Designing a nanobody against a ribonuclease P protein

A lysine on one of the target's helices sits among four side chains of the starting nanobody, pairing with two aspartates while a leucine and a phenylalanine lean against it. The target is the ribonuclease P protein component of Croceibacter atlanticus. All structures and binding effects here are computed estimates that experiments would have to confirm.

Target: MDQSFPNTEHLKGKTLINELFLNGKSVTAYPLRMYYIPLKDNDVKGFKVGVSVPKRNFKLAVHRNRIKRLLRESFRKNKYLVYNGTTQHFALLIVYIGKETPEYEFVETKFKKLVGAFLKAVS

Starting nanobody: QVQLQESGGGLVQAGGSLRLSCAASGSTIGNNDMTWYRQAPGKQREWVATMLGDGDTFYASSVEGRFTLSRDNAKNTVYLQMNSLKPEDTAVYYCNLLRDTREYWGQGTQVTVSS

The predicted pose of the binder on its target:
Amino acid sequence: MDQSFPNTEHLKGKTLINELFLNGKSVTAYPLRMYYIPLKDNDVKGFKVGVSVPKRNFKLAVHRNRIKRLLRESFRKNKYLVYNGTTQHFALLIVYIGKETPEYEFVETKFKKLVGAFLKAVS
Amino acid sequence: QVQLQESGGGLVQAGGSLRLSCAASGSTIGNNDMTWYRQAPGKQREWVATMLGDGDTFYASSVEGRFTLSRDNAKNTVYLQMNSLKPEDTAVYYCNLLRDTREYWGQGTQVTVSS
């Protein structure tokens, strides 16, 4: 099982990000929210995944970067739960909407619940 | 080494029930994520239901309300209770265990629902 999170899986590009916010849906497992939109088959080769921590909730970059690393690690370790759960490919944006700095185990537990909600929503 | 063995499949008339079992060896099922998938002939594999390590369960919309996950830690077994079965539930059912970024798969058990 590939545990990496290579650049080809990263959410990039203004057009795709704009489409996500305009037409995407979301699921929530507080303190995580994930926005998602289906990707067109002829445009992409699999999932595109990004993470976000709002500046309004965490003013110091070191704190935001720490939380982003926790989100990326949670995805990396559990990405096959996402990939095996659907035959469609999606753009995903995972947003930390909490206001307190979390520990990794808590983030990973909530990420798995977020994935459960996502899989139900797209099934 | 982790091994999973599904059982409990078979032939049943529409409206009937079956209980699938997934027995694990080489790892406890507690604190691990257990998932059922199914694959009908000529179709892609689809997600059915997941029980997370903490016991929370999630179901595909097509089976919610009809299928129920449970587990027996003493027997190291996850169950899928399937009620109100429909012909479209016909498939090979596979269990999957995710532990430490590794996936383990059973060989599958056939479920056939006749009309």
């Amino acid at each position: 099982m590939d545990q990496s999170f290579p650049n080809t899986e990263h959410l990039k590009g203004k057009t795709l990000i704009n489409e996500l916010f305009l037409n995407g849906k979301s699921v929530t497992a507080y303190p995580l929210r994930m926005y998602y939109i289906p990707l067109k088959d002829n445009d992409v080769k699999g999932f595109k995944v990004g993470v976000s921590v709002p500046k309004r909730n965490f003013k110091l970059a070191v704190h935001r970067n720490r939380i982003k690393r926790l989100l990326r690690e949670s995805f990396r370790k559990n990405k096959y739960l996402v990939y095996n759960g659907t035959t469609q490919h999606f753009a995903l944006l995972i947003v930390y909407i909490g206001k307190e700095t979390p520990e990794y185990e808590f983030v990973e537990t909530k990420f798995k619940k977020l994935v459960g909600a996502f899989l139900k929503a797209v099934s | 080494q982790v091994q999973l063995q599904e059982s409990g499949g078979g032939l049943v008339q529409a409206g009937g029930s079956l209980r699938l079992s997934c027995a694990a060896s080489g790892s406890t099922i507690g604190n691990n994520d257990m998932t059922w998938y199914r694959q009908a002939p000529g179709k892609q594999r689809e997600w059915v239901a997941t029980m997370l390590g903490d016991g929370d369960t999630f179901y595909a919309s097509s089976v919610e309300g009809r299928f129920t996950l449970s587990r027996d830690n003493a027997k190291n077994t996850v169950y899928l209770q399937m009620n109100s079965l429909k012909p479209e539930d016909t498939a090979v059912y596979y269990c999957n265990l995710l532990r430490d970024t590794r996936e383990y798969w059973g060989q599958g058990t056939q479920v056939t629902v006749s009309s």

Numbering runs sequentially along each chain, not by an antibody scheme. Mutations are always in the binder, and each variant is made from and compared with the reference, the best design so far.

In CDR2, L52 rests against target K112 and K113. Is modelled binding diminished in the L52E variant? Prediction: yes, greatly, and no reliable pose emerges. Although glutamate complements lysine's charge, this spot probably needs a nonpolar surface against the lysines' hydrocarbon stems.

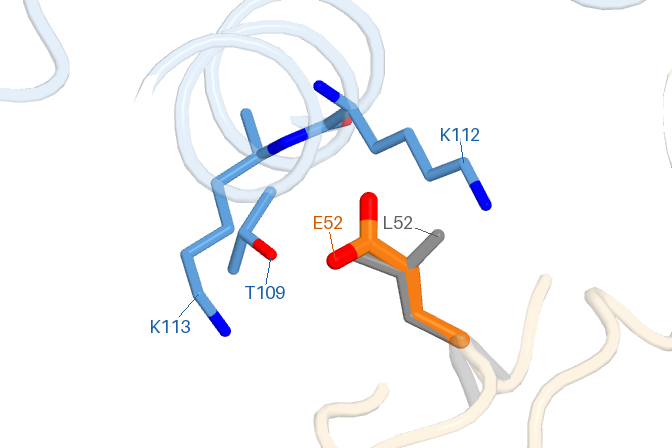
L52E laid onto the reference pose near target T109, K112 and K113, with the old side chain gray, the new one orange and target residues blue. The close-ups each come from a single predicted structure, whose polar contacts are dashed; the text follows the consensus of the predictions, so the two can differ.

Binder D56 forms a salt bridge with target K113, F58 covers target K113, G116 and A117, and T101 in CDR3 meets target Q3 and K77. True or false: D56V, F58L and T101S together would favor binding? Prediction: false; they strongly disfavor it. No dependable complex is found, perhaps because a charge and a ring beside target K113 disappear at once.

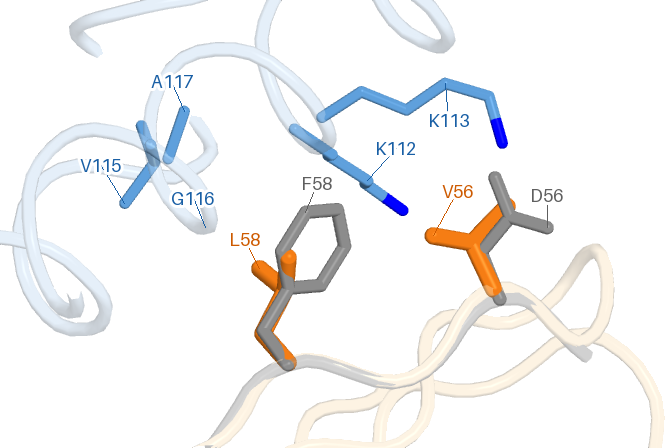
F58L and D56V laid onto the reference pose near target K113, G116 and A117.

Binder L52, D56 and F58 all contact target K113. Are L52S, D56E and F58G likely to hurt the interaction? Prediction: yes, severely. The pose is uncertain, but serine and glycine remove much of CDR2's nonpolar surface, a plausible cause.

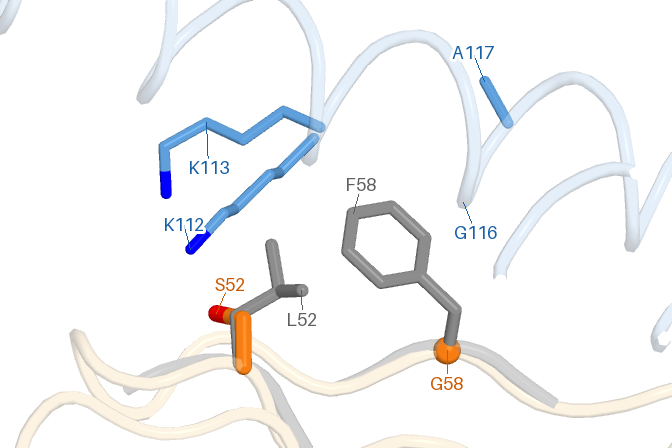
F58G and L52S laid onto the reference pose near target K112, K113 and G116.

In CDR1, D33 pairs with target K112. Binder F58 lies over target G116, while E103 touches target M1 and Y80 and hydrogen-bonds to target N84. Tighter or looser binding after D33L, F58L and E103I? Prediction: much looser. With no trustworthy pose, the lost polar bonds cannot be separated from the lost ring as causes.

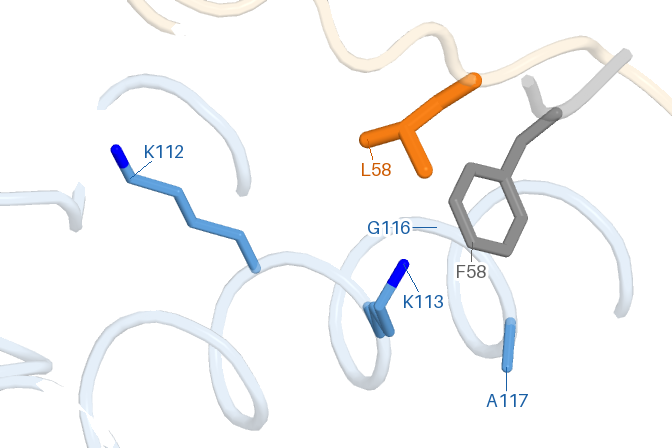
F58L near target K112, K113, G116 and A117.

Binder L98, in CDR3, touches only target M1, while F58 and E103 sit as before. After F58V, L98Y and E103Q, should the nanobody bind more or less avidly? Prediction: more avidly, and this variant becomes the reference.

The new Y98 lies against target Y80 and hydrogen-bonds to target Q3 and the K77 backbone. Binder Q103 keeps target Y80 and N84, V58 reaches only target G116, and D33 gains a hydrogen bond to target Y80. Tyrosine's ring and hydroxyl may explain the gain, though no mutation is isolated.

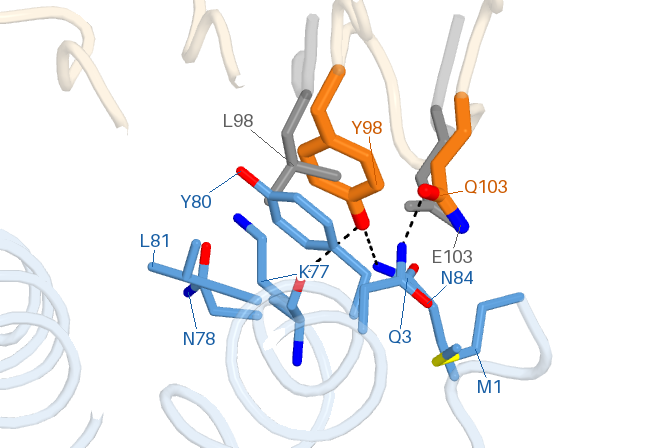
E103Q and L98Y near target M1, Q3, K77, Y80 and N84.

Binder T35 grazes target L81, D54 pairs with target K113, and Y98 makes the bonds just described. Is modelled binding diminished by T35N, D54N and Y98F? Prediction: yes, sharply, leaving no convincing pose. Removing the aspartate's charge or the tyrosine's hydroxyl could be responsible, as could the change at position 35.

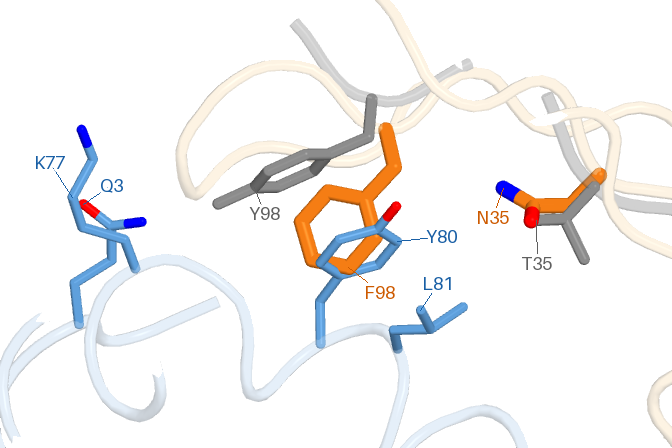
Y98F and T35N laid onto the reference pose near target Q3, K77, Y80 and L81.

Binder T101 now rests on target Q3. True or false: T101I would favor binding? Prediction: false; binding is about the same, and the reference stays. Isoleucine leans on target K77 instead, apparently trading one contact for another.

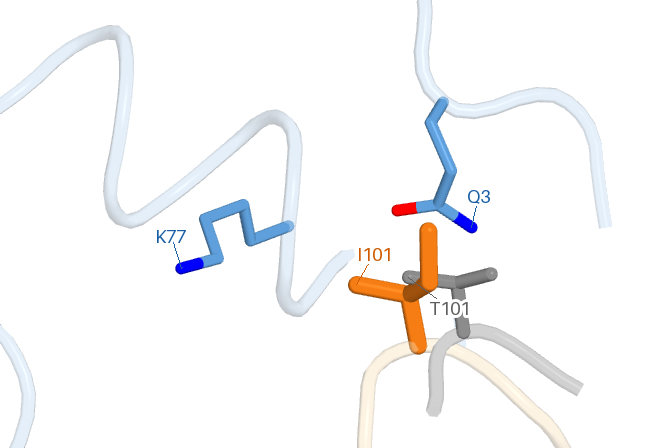
T101I near target Q3 and K77.

Binder D33 bonds to target Y80 and K112, D56 pairs with target K113, and V58 touches target G116. Are D33N, D56P and V58Y likely to hurt the interaction? Prediction: yes, badly, and no reliable pose is found. Two charges vanish beside the lysines and proline may distort CDR2, but the cause remains unresolved.

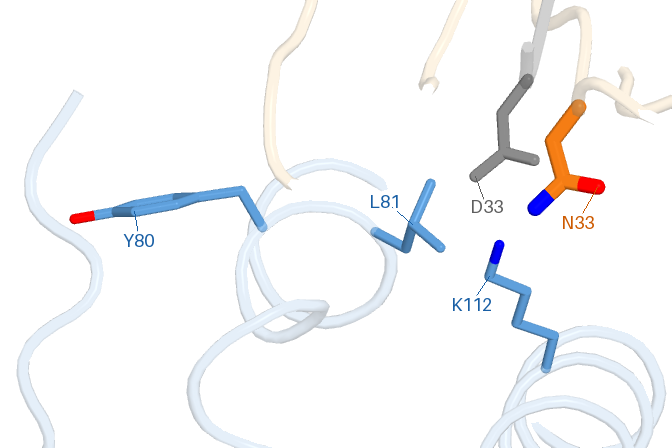
D33N near target Y80, L81 and K112.

Binder N31 has no steady partner, V58 touches target G116, and T101 meets target Q3. Tighter or looser binding after N31K, V58F and T101I? Prediction: much tighter, and all three enter the reference.

The restored F58 spans target K113 and G116, I101 rests on target Q3, and K31 makes no lasting contact. The ring's wider reach is an appealing explanation, since T101I alone changes little, but N31K or the combination may also matter.

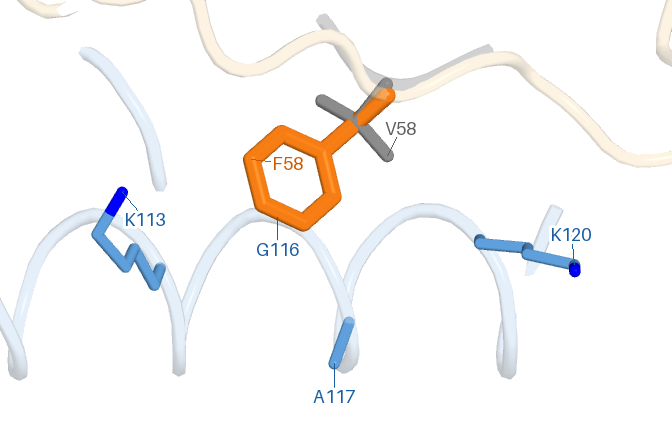
V58F near target K113, G116, A117 and K120.

Binder L52 and F58 share target K113, and I101 touches target Q3. After L52W, F58V and I101G, should the nanobody bind more or less avidly? Prediction: apparently neither, so the reference stands. Binder W52 keeps target K112 and K113 and adds target L81, while V58 retains only target G116 and G101 hardly reaches target Q3. The larger tryptophan may offset those losses.

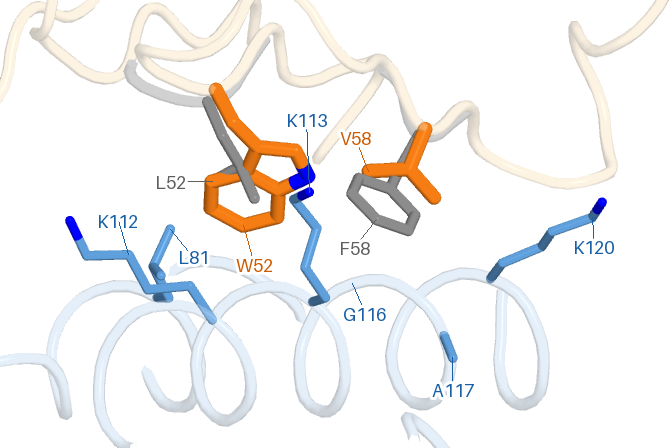
L52W and F58V near target L81, K112, K113 and G116.

In CDR1, G30 makes no steady contact. Is modelled binding diminished in the G30S variant? Prediction: no, it is essentially unchanged, and the reference stays. Serine finds no partner either, which probably explains the indifference.

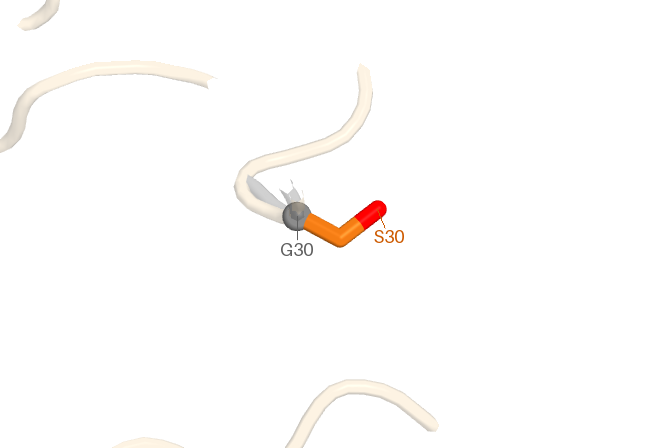
G30S, with no target residue close enough to draw.

Binder D54 pairs with target K113, I101 touches target Q3, and Q103 meets target Y80 and N84. True or false: D54W, I101T and Q103Y would favor binding? Prediction: false; they heavily disfavor it. No credible pose remains, perhaps because bulky rings replace two well-placed polar groups.

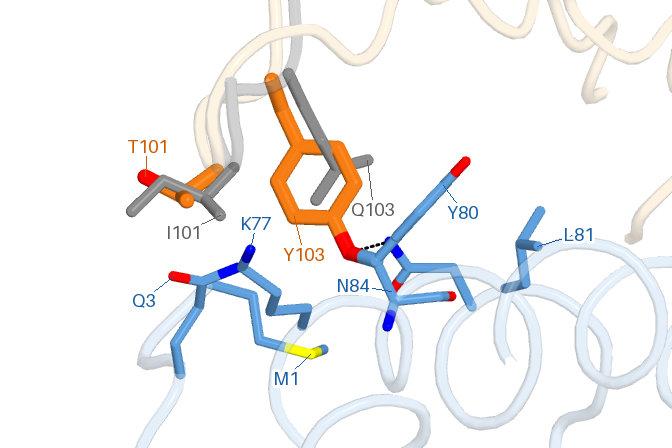
Q103Y and I101T near target Q3, K77, Y80 and N84.

Binder D33 still bonds to target Y80 and K112, with I101 and Q103 placed as before. Are D33R, I101L and Q103D likely to hurt the interaction? Prediction: yes, greatly, with no settled pose. Arginine may crowd or repel target K112, and aspartate may be too short to reach target N84.

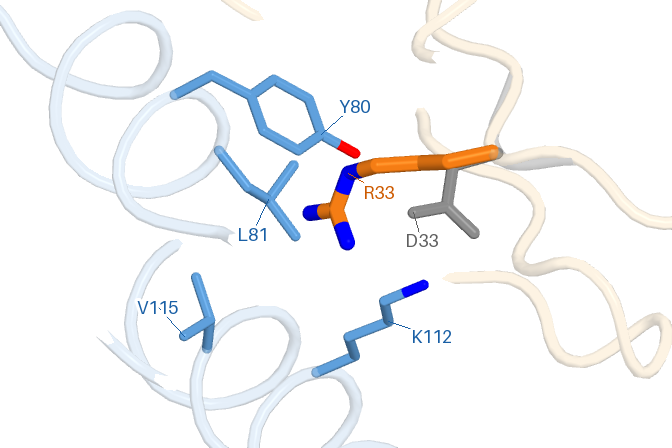
D33R laid onto the reference pose near target Y80, L81 and K112.

Consider the same aspartate, with its hydrogen bond to target Y80 and salt bridge to target K112. Tighter or looser binding after D33P alone? Prediction: tighter, and proline joins the reference.

Binder P33 nestles against target L81 and K112. Elsewhere, F58 gains target A117, and Y98 adds packing against target K77 and N78. The salt bridge is evidently dispensable: a compact nonpolar ring seems to fit better and may stiffen CDR1. Leucine, asparagine and arginine appear here only alongside other mutations, so their individual effects are unknown.

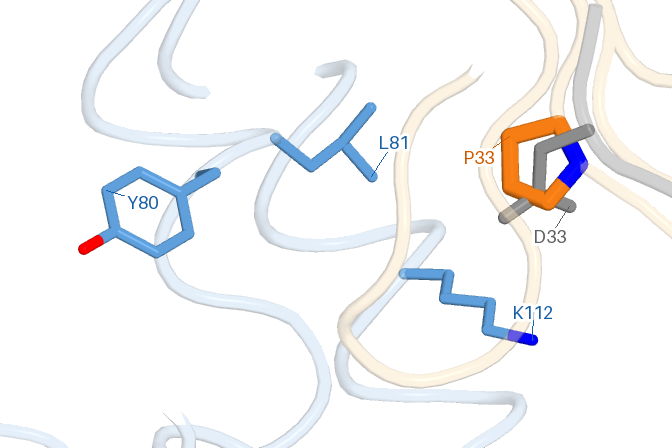
D33P near target Y80, L81 and K112.

Binder L52 lies on target K112 and K113, and D100 skims target K77. Binder Y98 contacts target K77, N78, Y80 and L81, with hydrogen bonds to the backbone. After L52I, Y98L and D100Y, should the nanobody bind more or less avidly? Prediction: less avidly. Binder I52 and Y100 behave much like their predecessors, but L98 keeps only target N78 and L81, and I101 loses a backbone bond to target K77. The missing tyrosine at 98 is the likeliest cause.

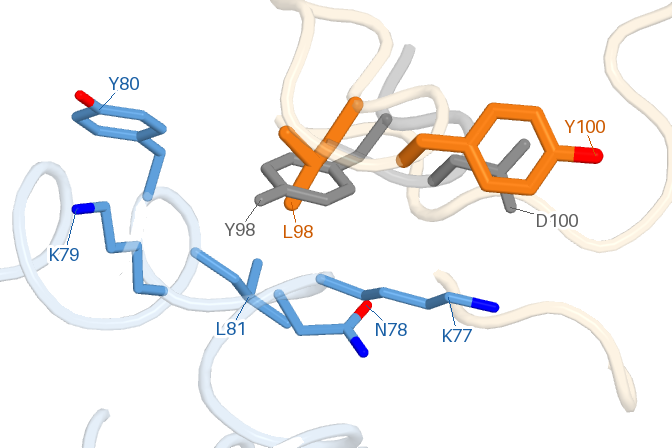
Y98L and D100Y near target K77, N78, Y80 and L81.

In CDR2, Y59 only brushes target K120. Is modelled binding diminished in the Y59R variant? Prediction: no, it is about level, and the reference is kept. Arginine also stays at the fringe, probably too far out for its charge to matter.

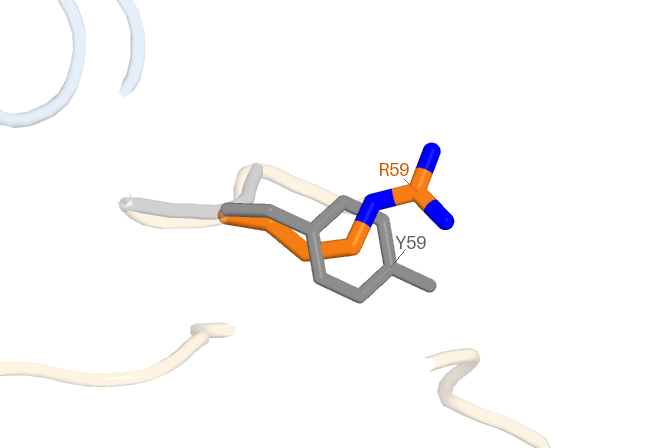
Y59R, with no target residue near enough to show.

Binder L52, D56 and F58 surround target K113, with F58 also covering target G116 and A117. True or false: L52Y, D56E and F58L would favor binding? Prediction: false; they strongly disfavor it.

Binder Y52 hydrogen-bonds to the target backbone at K112 and G116, E56 keeps the salt bridge, and L58 touches target G116 and K120. However, P33 loses target L81, and bonds from binder S61 to target S123 and binder I101 to target K77 are lost. The new contacts may come at the price of poorer seating overall.

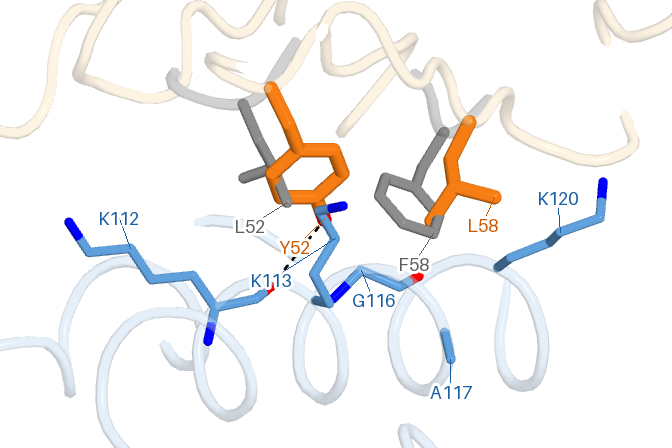
L52Y and F58L near target K112, K113, G116 and K120.

Binder D56 forms a salt bridge with target K113. Is D56Q likely to hurt the interaction? Prediction: no, it probably stays the same, as does the reference. Glutamine hydrogen-bonds to that lysine, which seems sufficient while binder D54 supplies a charge.

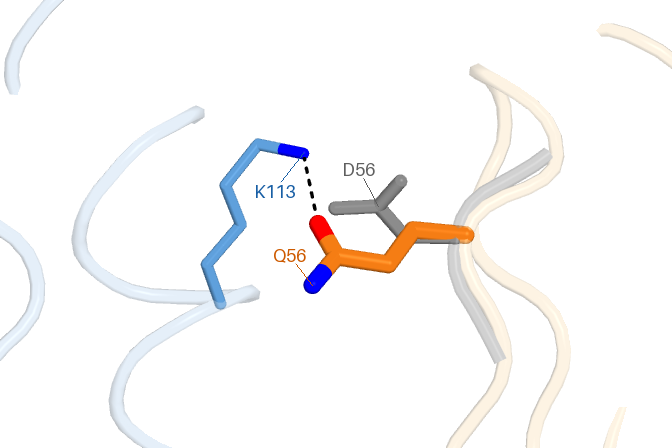
D56Q beside target K113.

The best design overall is the D33P variant, carrying N31K, D33P, L98Y, T101I and E103Q. It is predicted to bind far better than the start, with a confidently modelled interface.

Final nanobody: QVQLQESGGGLVQAGGSLRLSCAASGSTIGKNPMTWYRQAPGKQREWVATMLGDGDTFYASSVEGRFTLSRDNAKNTVYLQMNSLKPEDTAVYYCNLYRDIRQYWGQGTQVTVSS

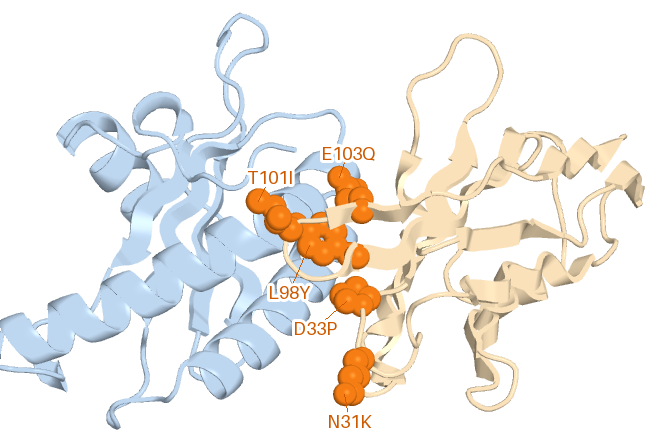
The whole final complex, with the target pale blue, the binder pale orange and side chains that differ from the start as orange spheres.

What does this target want from a binder? Along target K77 to N84, the predictions favor tyrosine at binder position 98 for packing and backbone hydrogen bonds, and a polar partner for target N84 such as glutamine at 103. Proline at 33, against target L81 and K112, is the one gain traced to a single mutation. Around target K113, they favor a hydrophobic residue at 52, an aspartate retained at 54, a hydrogen-bond acceptor at 56 and phenylalanine at 58, although valine is tolerated there in some combinations. Binder framework residues Y37, Q44, W47, S61 and E64 complete the interface but are untested, while positions 30, 59 and 101 appear permissive.

The predictions argue against glutamate at 52. Less certainly, because these mutations come in groups, they also disfavor leucine at 58, arginine at 33, replacing binder D54 or Y98, and stripping several contacts from around target K113 at once.